Mutation series on a minibinder against a redoxin domain

A loop phenylalanine stands out on the target, a redoxin domain-containing protein, with aromatic side chains of a 79-residue helical minibinder gathered around it. Nothing here is measured at the bench: every structure and every effect is a computed prediction.

Target sequence: MAVEVGDEAPDFTLVDEENVQVRLSDLRGRNVVLLFYPFDFSPVCTTELKEITRTRGRYDAAGAEVFGVSVDSWFTHRAFKRDEQLSARLLADFHPKGAVASRYGAYVDEAGFATRLTFVIDSKGIVRRKVVSSVPEARNAEEYLEALADCPL

Starting binder sequence: NPRRLTDEEVEAMALAAYRELKAMSPADRVRRRAEVLELAEEDPDYLQLAEAWDLAFTFLTFEPDADFEAFLERAARQR

Backbone model:
Amino acid sequence: MAVEVGDEAPDFTLVDEENVQVRLSDLRGRNVVLLFYPFDFSPVCTTELKEITRTRGRYDAAGAEVFGVSVDSWFTHRAFKRDEQLSARLLADFHPKGAVASRYGAYVDEAGFATRLTFVIDSKGIVRRKVVSSVPEARNAEEYLEALADCPL
Amino acid sequence: NPRRLTDEEVEAMALAAYRELKAMSPADRVRRRAEVLELAEEDPDYLQLAEAWDLAFTFLTFEPDADFEAFLERAARQR
């Protein structure tokens, strides 16, 4: 069943780019933006994550933590994040490949990667916004910030 | 869990993987990556190999004209 606005976001544990475990349910009390995307180093993903980096102060002001989620390994994420000086933590949906993306309805089985779905999750773990675009098209990050403005901390 | 390799060990594996992959056709690269991932699915001891190969494959796919060794050296100085 697809994850929709009003659902409790499915819990998970993934490692970030420093190989540190992140469990979604441990983030209660913080707003969360989960940005699923296909692969590190690809042009659209790079553009999206750099925009989040440029506007980091607005996410900080909203009490929000931003995570990118892709099938890349944590080591690939670290190299990519350092090279592009990205602010978002990058979560490795690497093994089992795409398992978290599948639970969120973001995984494209035939292609073996996540599509461009973003979930804005409030401090109680409830999905407040779902933003989607096709694989070649960047998502509009203003939609995340608009949704966060309606999430009390 | 298997012993976690140091950053230097993983980087050396990634560089070796990159050199191997660069010598292949794009179709052979895809096949080779699939083989490495299958090893990791069958045996968790190969997970770190798969992680290093993932970087090499992804970089070569999206940054084919860039200098991977220089990239790794730059990344190492940022640690």

That phenylalanine is target F41. The binder's third helix runs past it and along target D72, S73, F75, T76 and F94, while the first and fourth helices flank the site. Each step mutates the template, meaning the best design so far.

Step 1 combines E51N and L60V, both in helix 3. Binder E51 lies against target S73 and F94 and hydrogen bonds to S73 and W74, while binder L60 has no lasting contact. Due to the pair, the predicted interaction is severely undermined, and the template stays. The variant has no reliable placement. Asparagine may be too short to stand in for glutamate, but this step cannot separate the two mutations.

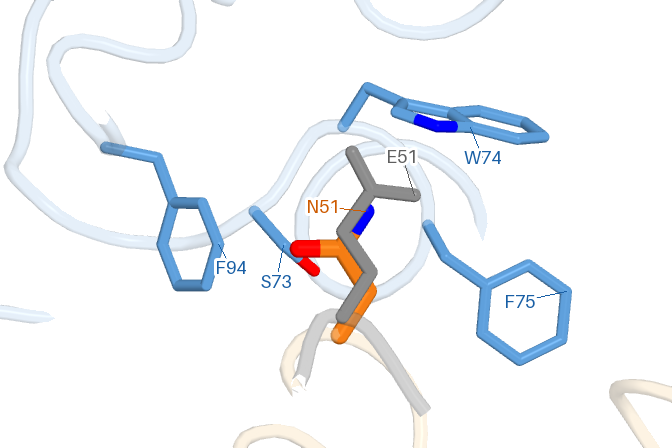
E51N overlaid on the template's pose, with the old side chain gray, the new one orange, and target S73, W74, F75 and F94 blue. The close-ups each come from a single predicted structure, whose polar contacts are dashed; the text counts only contacts that most of the models share.

Step 2 makes F62Y in helix 3 and F71H in helix 4. Binder F62 rests on target F39, F41 and S42, and binder F71 on target F41, A79 and D83. The model says these mutations weaken the interface, so neither is kept. It settles on no clear pose. Both make the rings around target F41 more polar, which may suit that greasy side chain poorly, though either could be responsible.

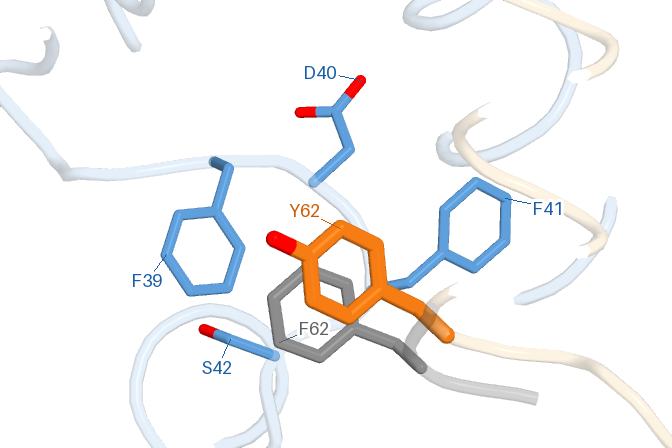
F62Y beside target F39, D40, F41 and S42.

Step 3 is E63M, in the loop after helix 3, where the glutamate only grazes target F41. The variant is expected to keep about the affinity of the template, which is retained. Methionine settles against target F41, while binder T58 loses its contact with that ring. One nonpolar contact may simply be traded for another.

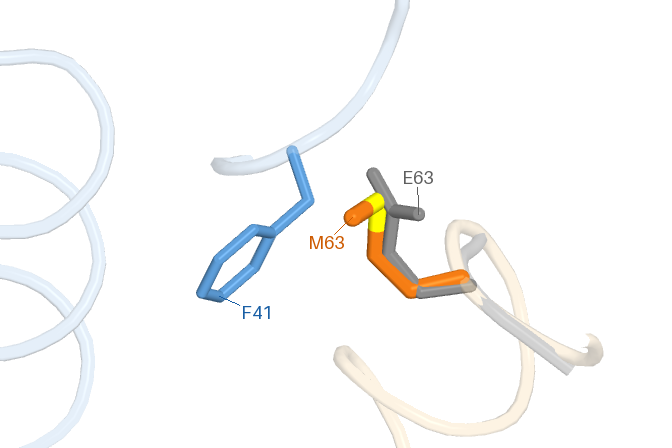
E63M next to target F41.

Step 4 is L55M, in the middle of helix 3. The leucine sits among target F41, F75, T76 and A79, with a backbone hydrogen bond to T76. Due to L55M, the modelled interaction is undermined, and leucine stays. With no dependable pose to inspect, a plausible reading is that branched leucine fills this hydrophobic patch better than the more flexible methionine.

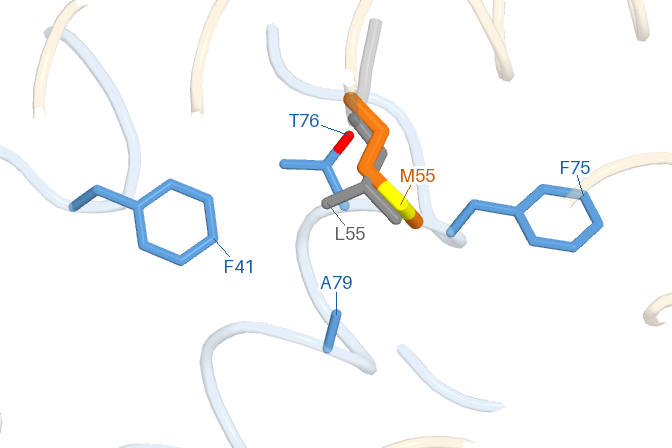
L55M among target F41, F75, T76 and A79.

Step 5 is D54S, also in helix 3. The aspartate touches target D72, S73 and F94 and hydrogen bonds to T76 and the S73 backbone, with its negative charge close to that of D72. The model says D54S greatly weakens the interface, and it is dropped. The binder's position becomes uncertain. Serine removes the like charge, but is probably too small to supply the same packing.

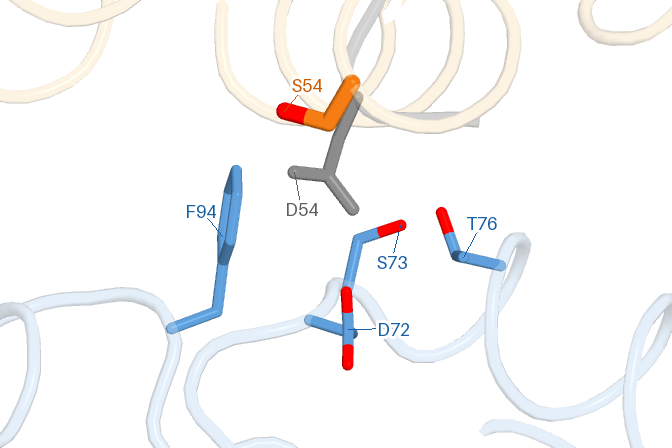
D54S overlaid on the template's pose, with target D72, S73, T76 and F94.

Step 6 makes E51N alone, replacing the glutamate that hydrogen bonds to target S73 and W74. The variant is predicted to lose much of its affinity, so E51 remains. No convincing complex forms in the model. This mutation is enough to produce a loss like that in step 1, perhaps because a shorter, neutral side chain cannot hold the hydrogen bond to target W74.

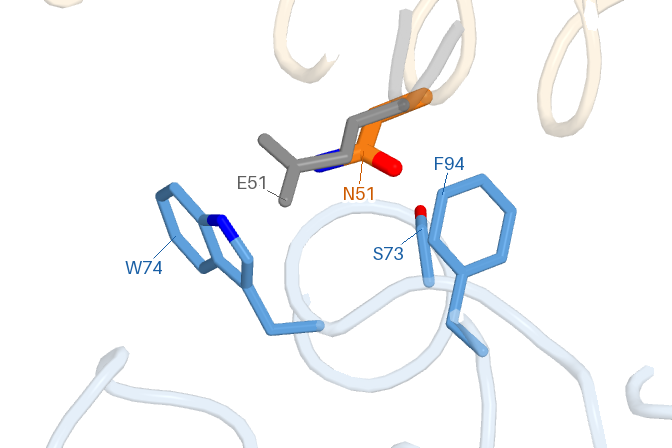
E51N overlaid on the template's pose, with target S73, W74 and F94.

Step 7 is V10K, in helix 1, where valine leans on target F75. Due to V10K, the computed interaction is badly undermined, and the template is unchanged. The model cannot place this variant with confidence. The likely cost is putting a charged group, which prefers water, where a nonpolar side chain covers an aromatic ring.

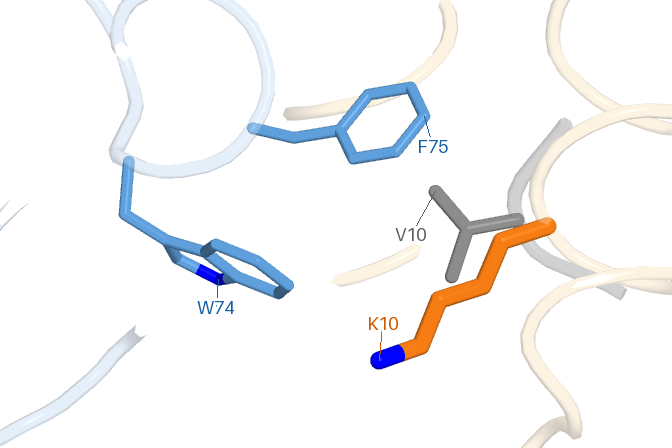
V10K overlaid on the template's pose, with target W74 and F75.

Step 8 is E63R, at the loop glutamate that skims target F41. The model says E63R greatly strengthens the interface, and this variant becomes the template. Arginine lies against target F41 and forms salt bridges with D83 and E84, while binder T58 comes off the ring. Methionine makes the same packing trade without benefit, so the gain probably comes from a positive charge reaching the target's acidic patch.

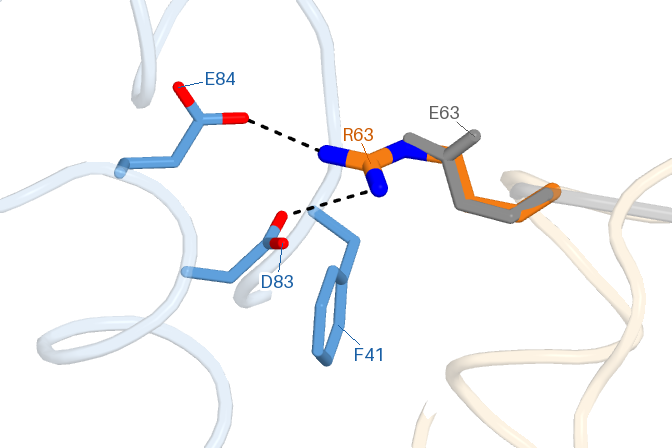
E63R with target F41, D83 and E84.

Step 9 is D54N, at the aspartate that sits close to target D72 and hydrogen bonds to S73 and T76. The variant is predicted to gain affinity, and D54N joins E63R in the template. Asparagine keeps the packing and hydrogen bonds, and binder T58 now touches target D40 and F41 and hydrogen bonds to D72. The amide seems to relieve charge repulsion while preserving the size that serine lacks.

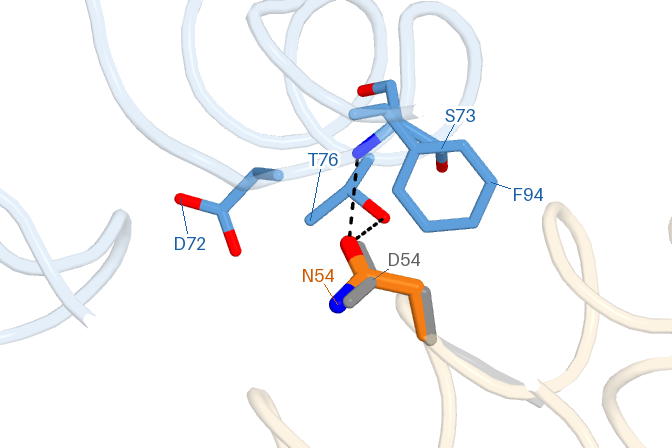
D54N with target D72, S73, T76 and F94.

Step 10 pairs D7L with L55G. Binder D7, in helix 1, forms a salt bridge with target R78, and binder L55 fills the space among target F41, F75, T76 and A79. Due to these mutations, the predicted interaction is heavily undermined, and both are discarded. The new leucine touches target F75 and R78 without the salt bridge, and glycine only brushes T76. Binder A14 picks up target F75, but binder N54 and T58 lose contacts around target D40 and D72. An emptied hydrophobic centre is a likely cause, though the missing salt bridge and glycine's poor helix propensity may contribute.

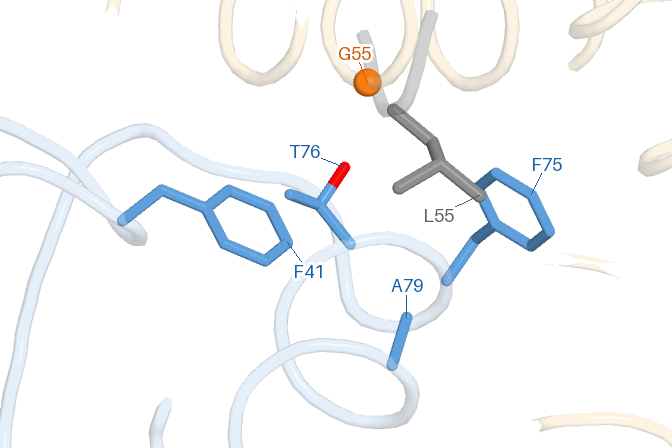
L55G among target F41, F75, T76 and A79.

Step 11 is F59V, at a helix 3 ring that contacts target F41. The model says F59V weakens the interface, so phenylalanine stays. Valine still reaches target F41, binder T58 adds contact with target T76, and binder A75 gains a backbone hydrogen bond to target R82. These contacts do not explain the loss, although a small aliphatic group may cover the ring less well.

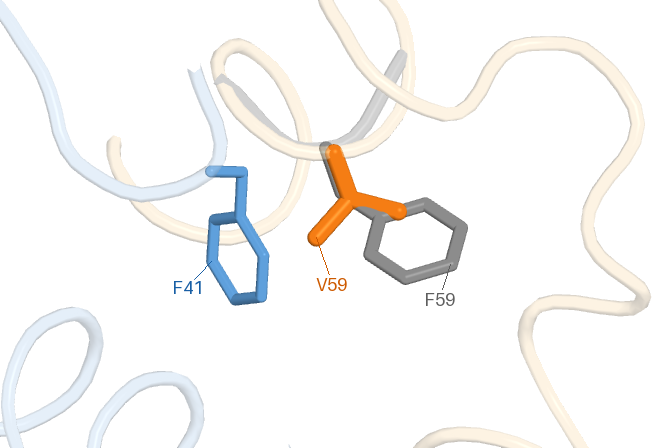
F59V next to target F41.

Step 12 combines A50L and E51H in helix 3. Both original residues touch target F94, and the glutamate also hydrogen bonds to target S73 and W74. The variant is expected to lose a great deal of affinity and is set aside. Leucine still meets target F94. Histidine keeps the backbone bond to target S73 and rests against W74, but no longer hydrogen bonds to it. Binder L37, N54 and T58 lose packing with target F94, D72 and D40, respectively. The missing hydrogen bond fits step 6, but crowding by leucine could also matter.

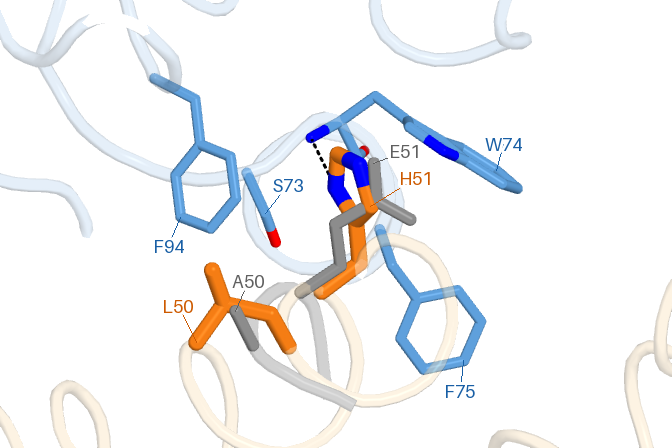
E51H and A50L with target S73, W74, F75 and F94.

Step 13 makes E51L and R63V, replacing the hydrogen bond partner of target W74 and the salt bridge partner of target D83 and E84. Due to the two mutations, the modelled interaction is sharply undermined, and the template holds. No trustworthy pose emerges. Neither new side chain can make those polar interactions, which probably accounts for the loss, in unknown shares.

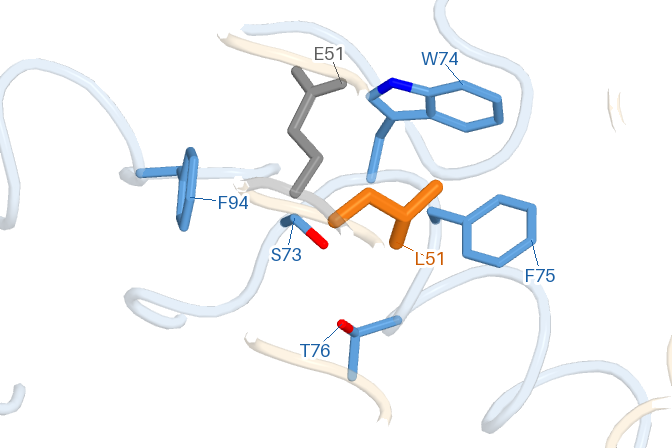
E51L overlaid on the template's pose, with target S73, W74, F75, T76 and F94.

Step 14 is L47I, early in helix 3, where leucine touches target F94 and H95. The model says L47I leaves the interface about as strong as before, and the template keeps leucine. Isoleucine makes no persistent contact with the target, suggesting that this packing contributes little.

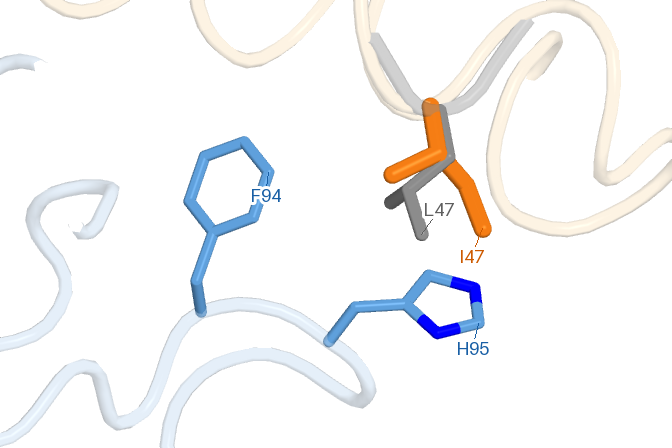
L47I beside target F94 and H95.

Step 15 is R63Y, at the arginine spanning target F41, D83 and E84. The variant is predicted to lose affinity by a wide margin, so arginine is retained. Its pose is unresolved. Tyrosine cannot form the salt bridges, and its rigid ring may fit here less easily than the flexible chains of arginine, methionine or glutamate.

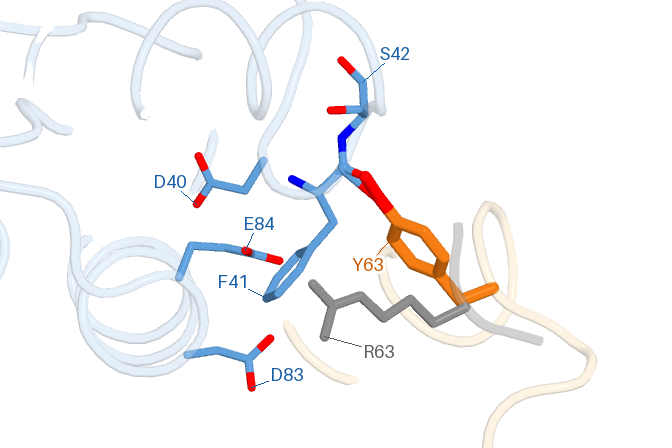
R63Y with target D40, F41, S42, D83 and E84.

Step 16 is N54S. The asparagine nestles against target D72, S73 and F94 and hydrogen bonds to T76 and the S73 backbone. Due to N54S, the computed interaction is undermined, and asparagine stays. Serine keeps the hydrogen bonds but loses the packing. As in step 5, the position appears to need bulk as well as polarity.

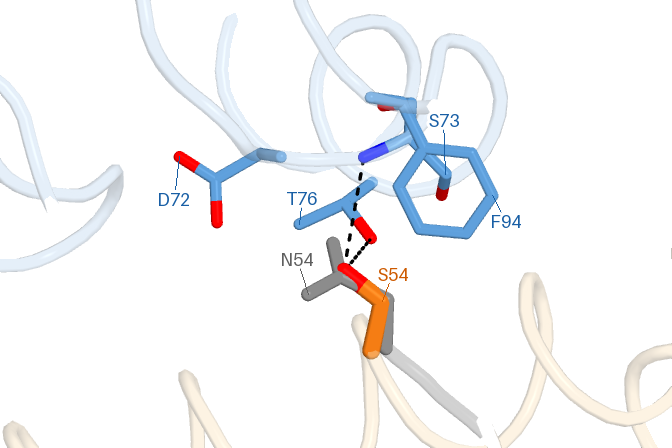
N54S with target D72, S73, T76 and F94.

Step 17 is R4T, in the binder's N-terminal loop, where arginine touches target N19. The variant is expected to keep roughly the template's affinity and is not carried forward. Threonine has no stable contact with the target, so this peripheral interaction looks dispensable.

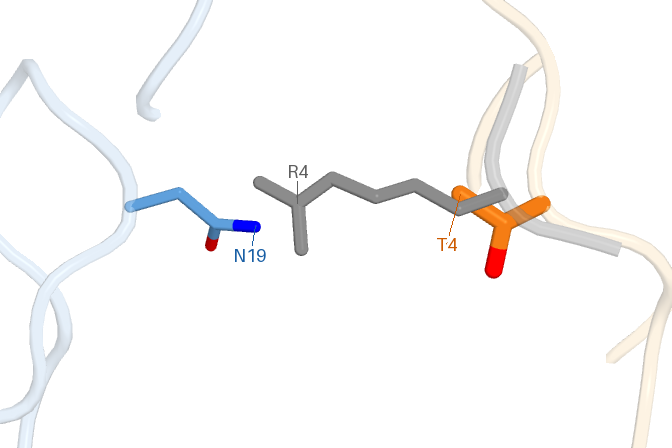
R4T near target N19.

Step 18 combines V10M in helix 1 with A75V in helix 4. Binder V10 rests on target F75, and binder A75 hardly reaches target R82. The model says the pair greatly strengthens the interface, and both enter the template. Methionine stays on target F75, while the new valine fits against target A79, R82 and D83, with a backbone hydrogen bond to R82. Binder E51 gains packing with target W74, and binder R74 forms a salt bridge with target D83. Binder E11 and N54 lose touch with target F75 and D72, respectively. Larger nonpolar side chains probably fill out the flanks of the site, but neither mutation can be credited alone.

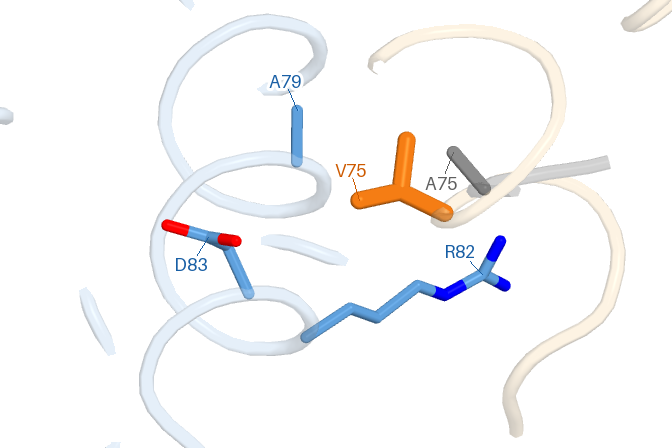
A75V with target A79, R82 and D83.

The best design of the series carries V10M, D54N, E63R and A75V. Its interface is confidently modelled, and it is predicted to bind far better than the start.

Final binder sequence: NPRRLTDEEMEAMALAAYRELKAMSPADRVRRRAEVLELAEEDPDYLQLAEAWNLAFTFLTFRPDADFEAFLERVARQR

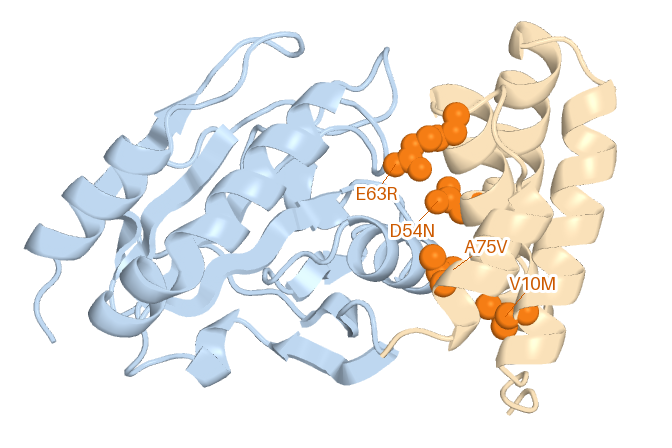
The whole final complex, with the target pale blue, the binder pale orange, and side chains that differ from the start as orange spheres.

The predictions favor a hydrophobic centre over target F41, F75, T76 and A79. Leucine at binder position 55 does better than methionine, and phenylalanine at 59 better than valine. The phenylalanines at 62 and 71 look worth keeping, though they are tested only together. On the flanks, methionine at binder position 10 and valine at 75 are favored as a pair.

Around that centre, the predictions favor closely matched polar side chains: glutamate at binder position 51 to hydrogen bond with target W74, neutral asparagine at 54 beside target D72, and arginine at 63 to reach target D83 and E84. Binder positions 4 and 47 tolerate the mutations tried. The changes to avoid in the binder are lysine at 10, shorter side chains at 51 or 54, tyrosine at 63, and loss of nonpolar bulk from the centre of the interface.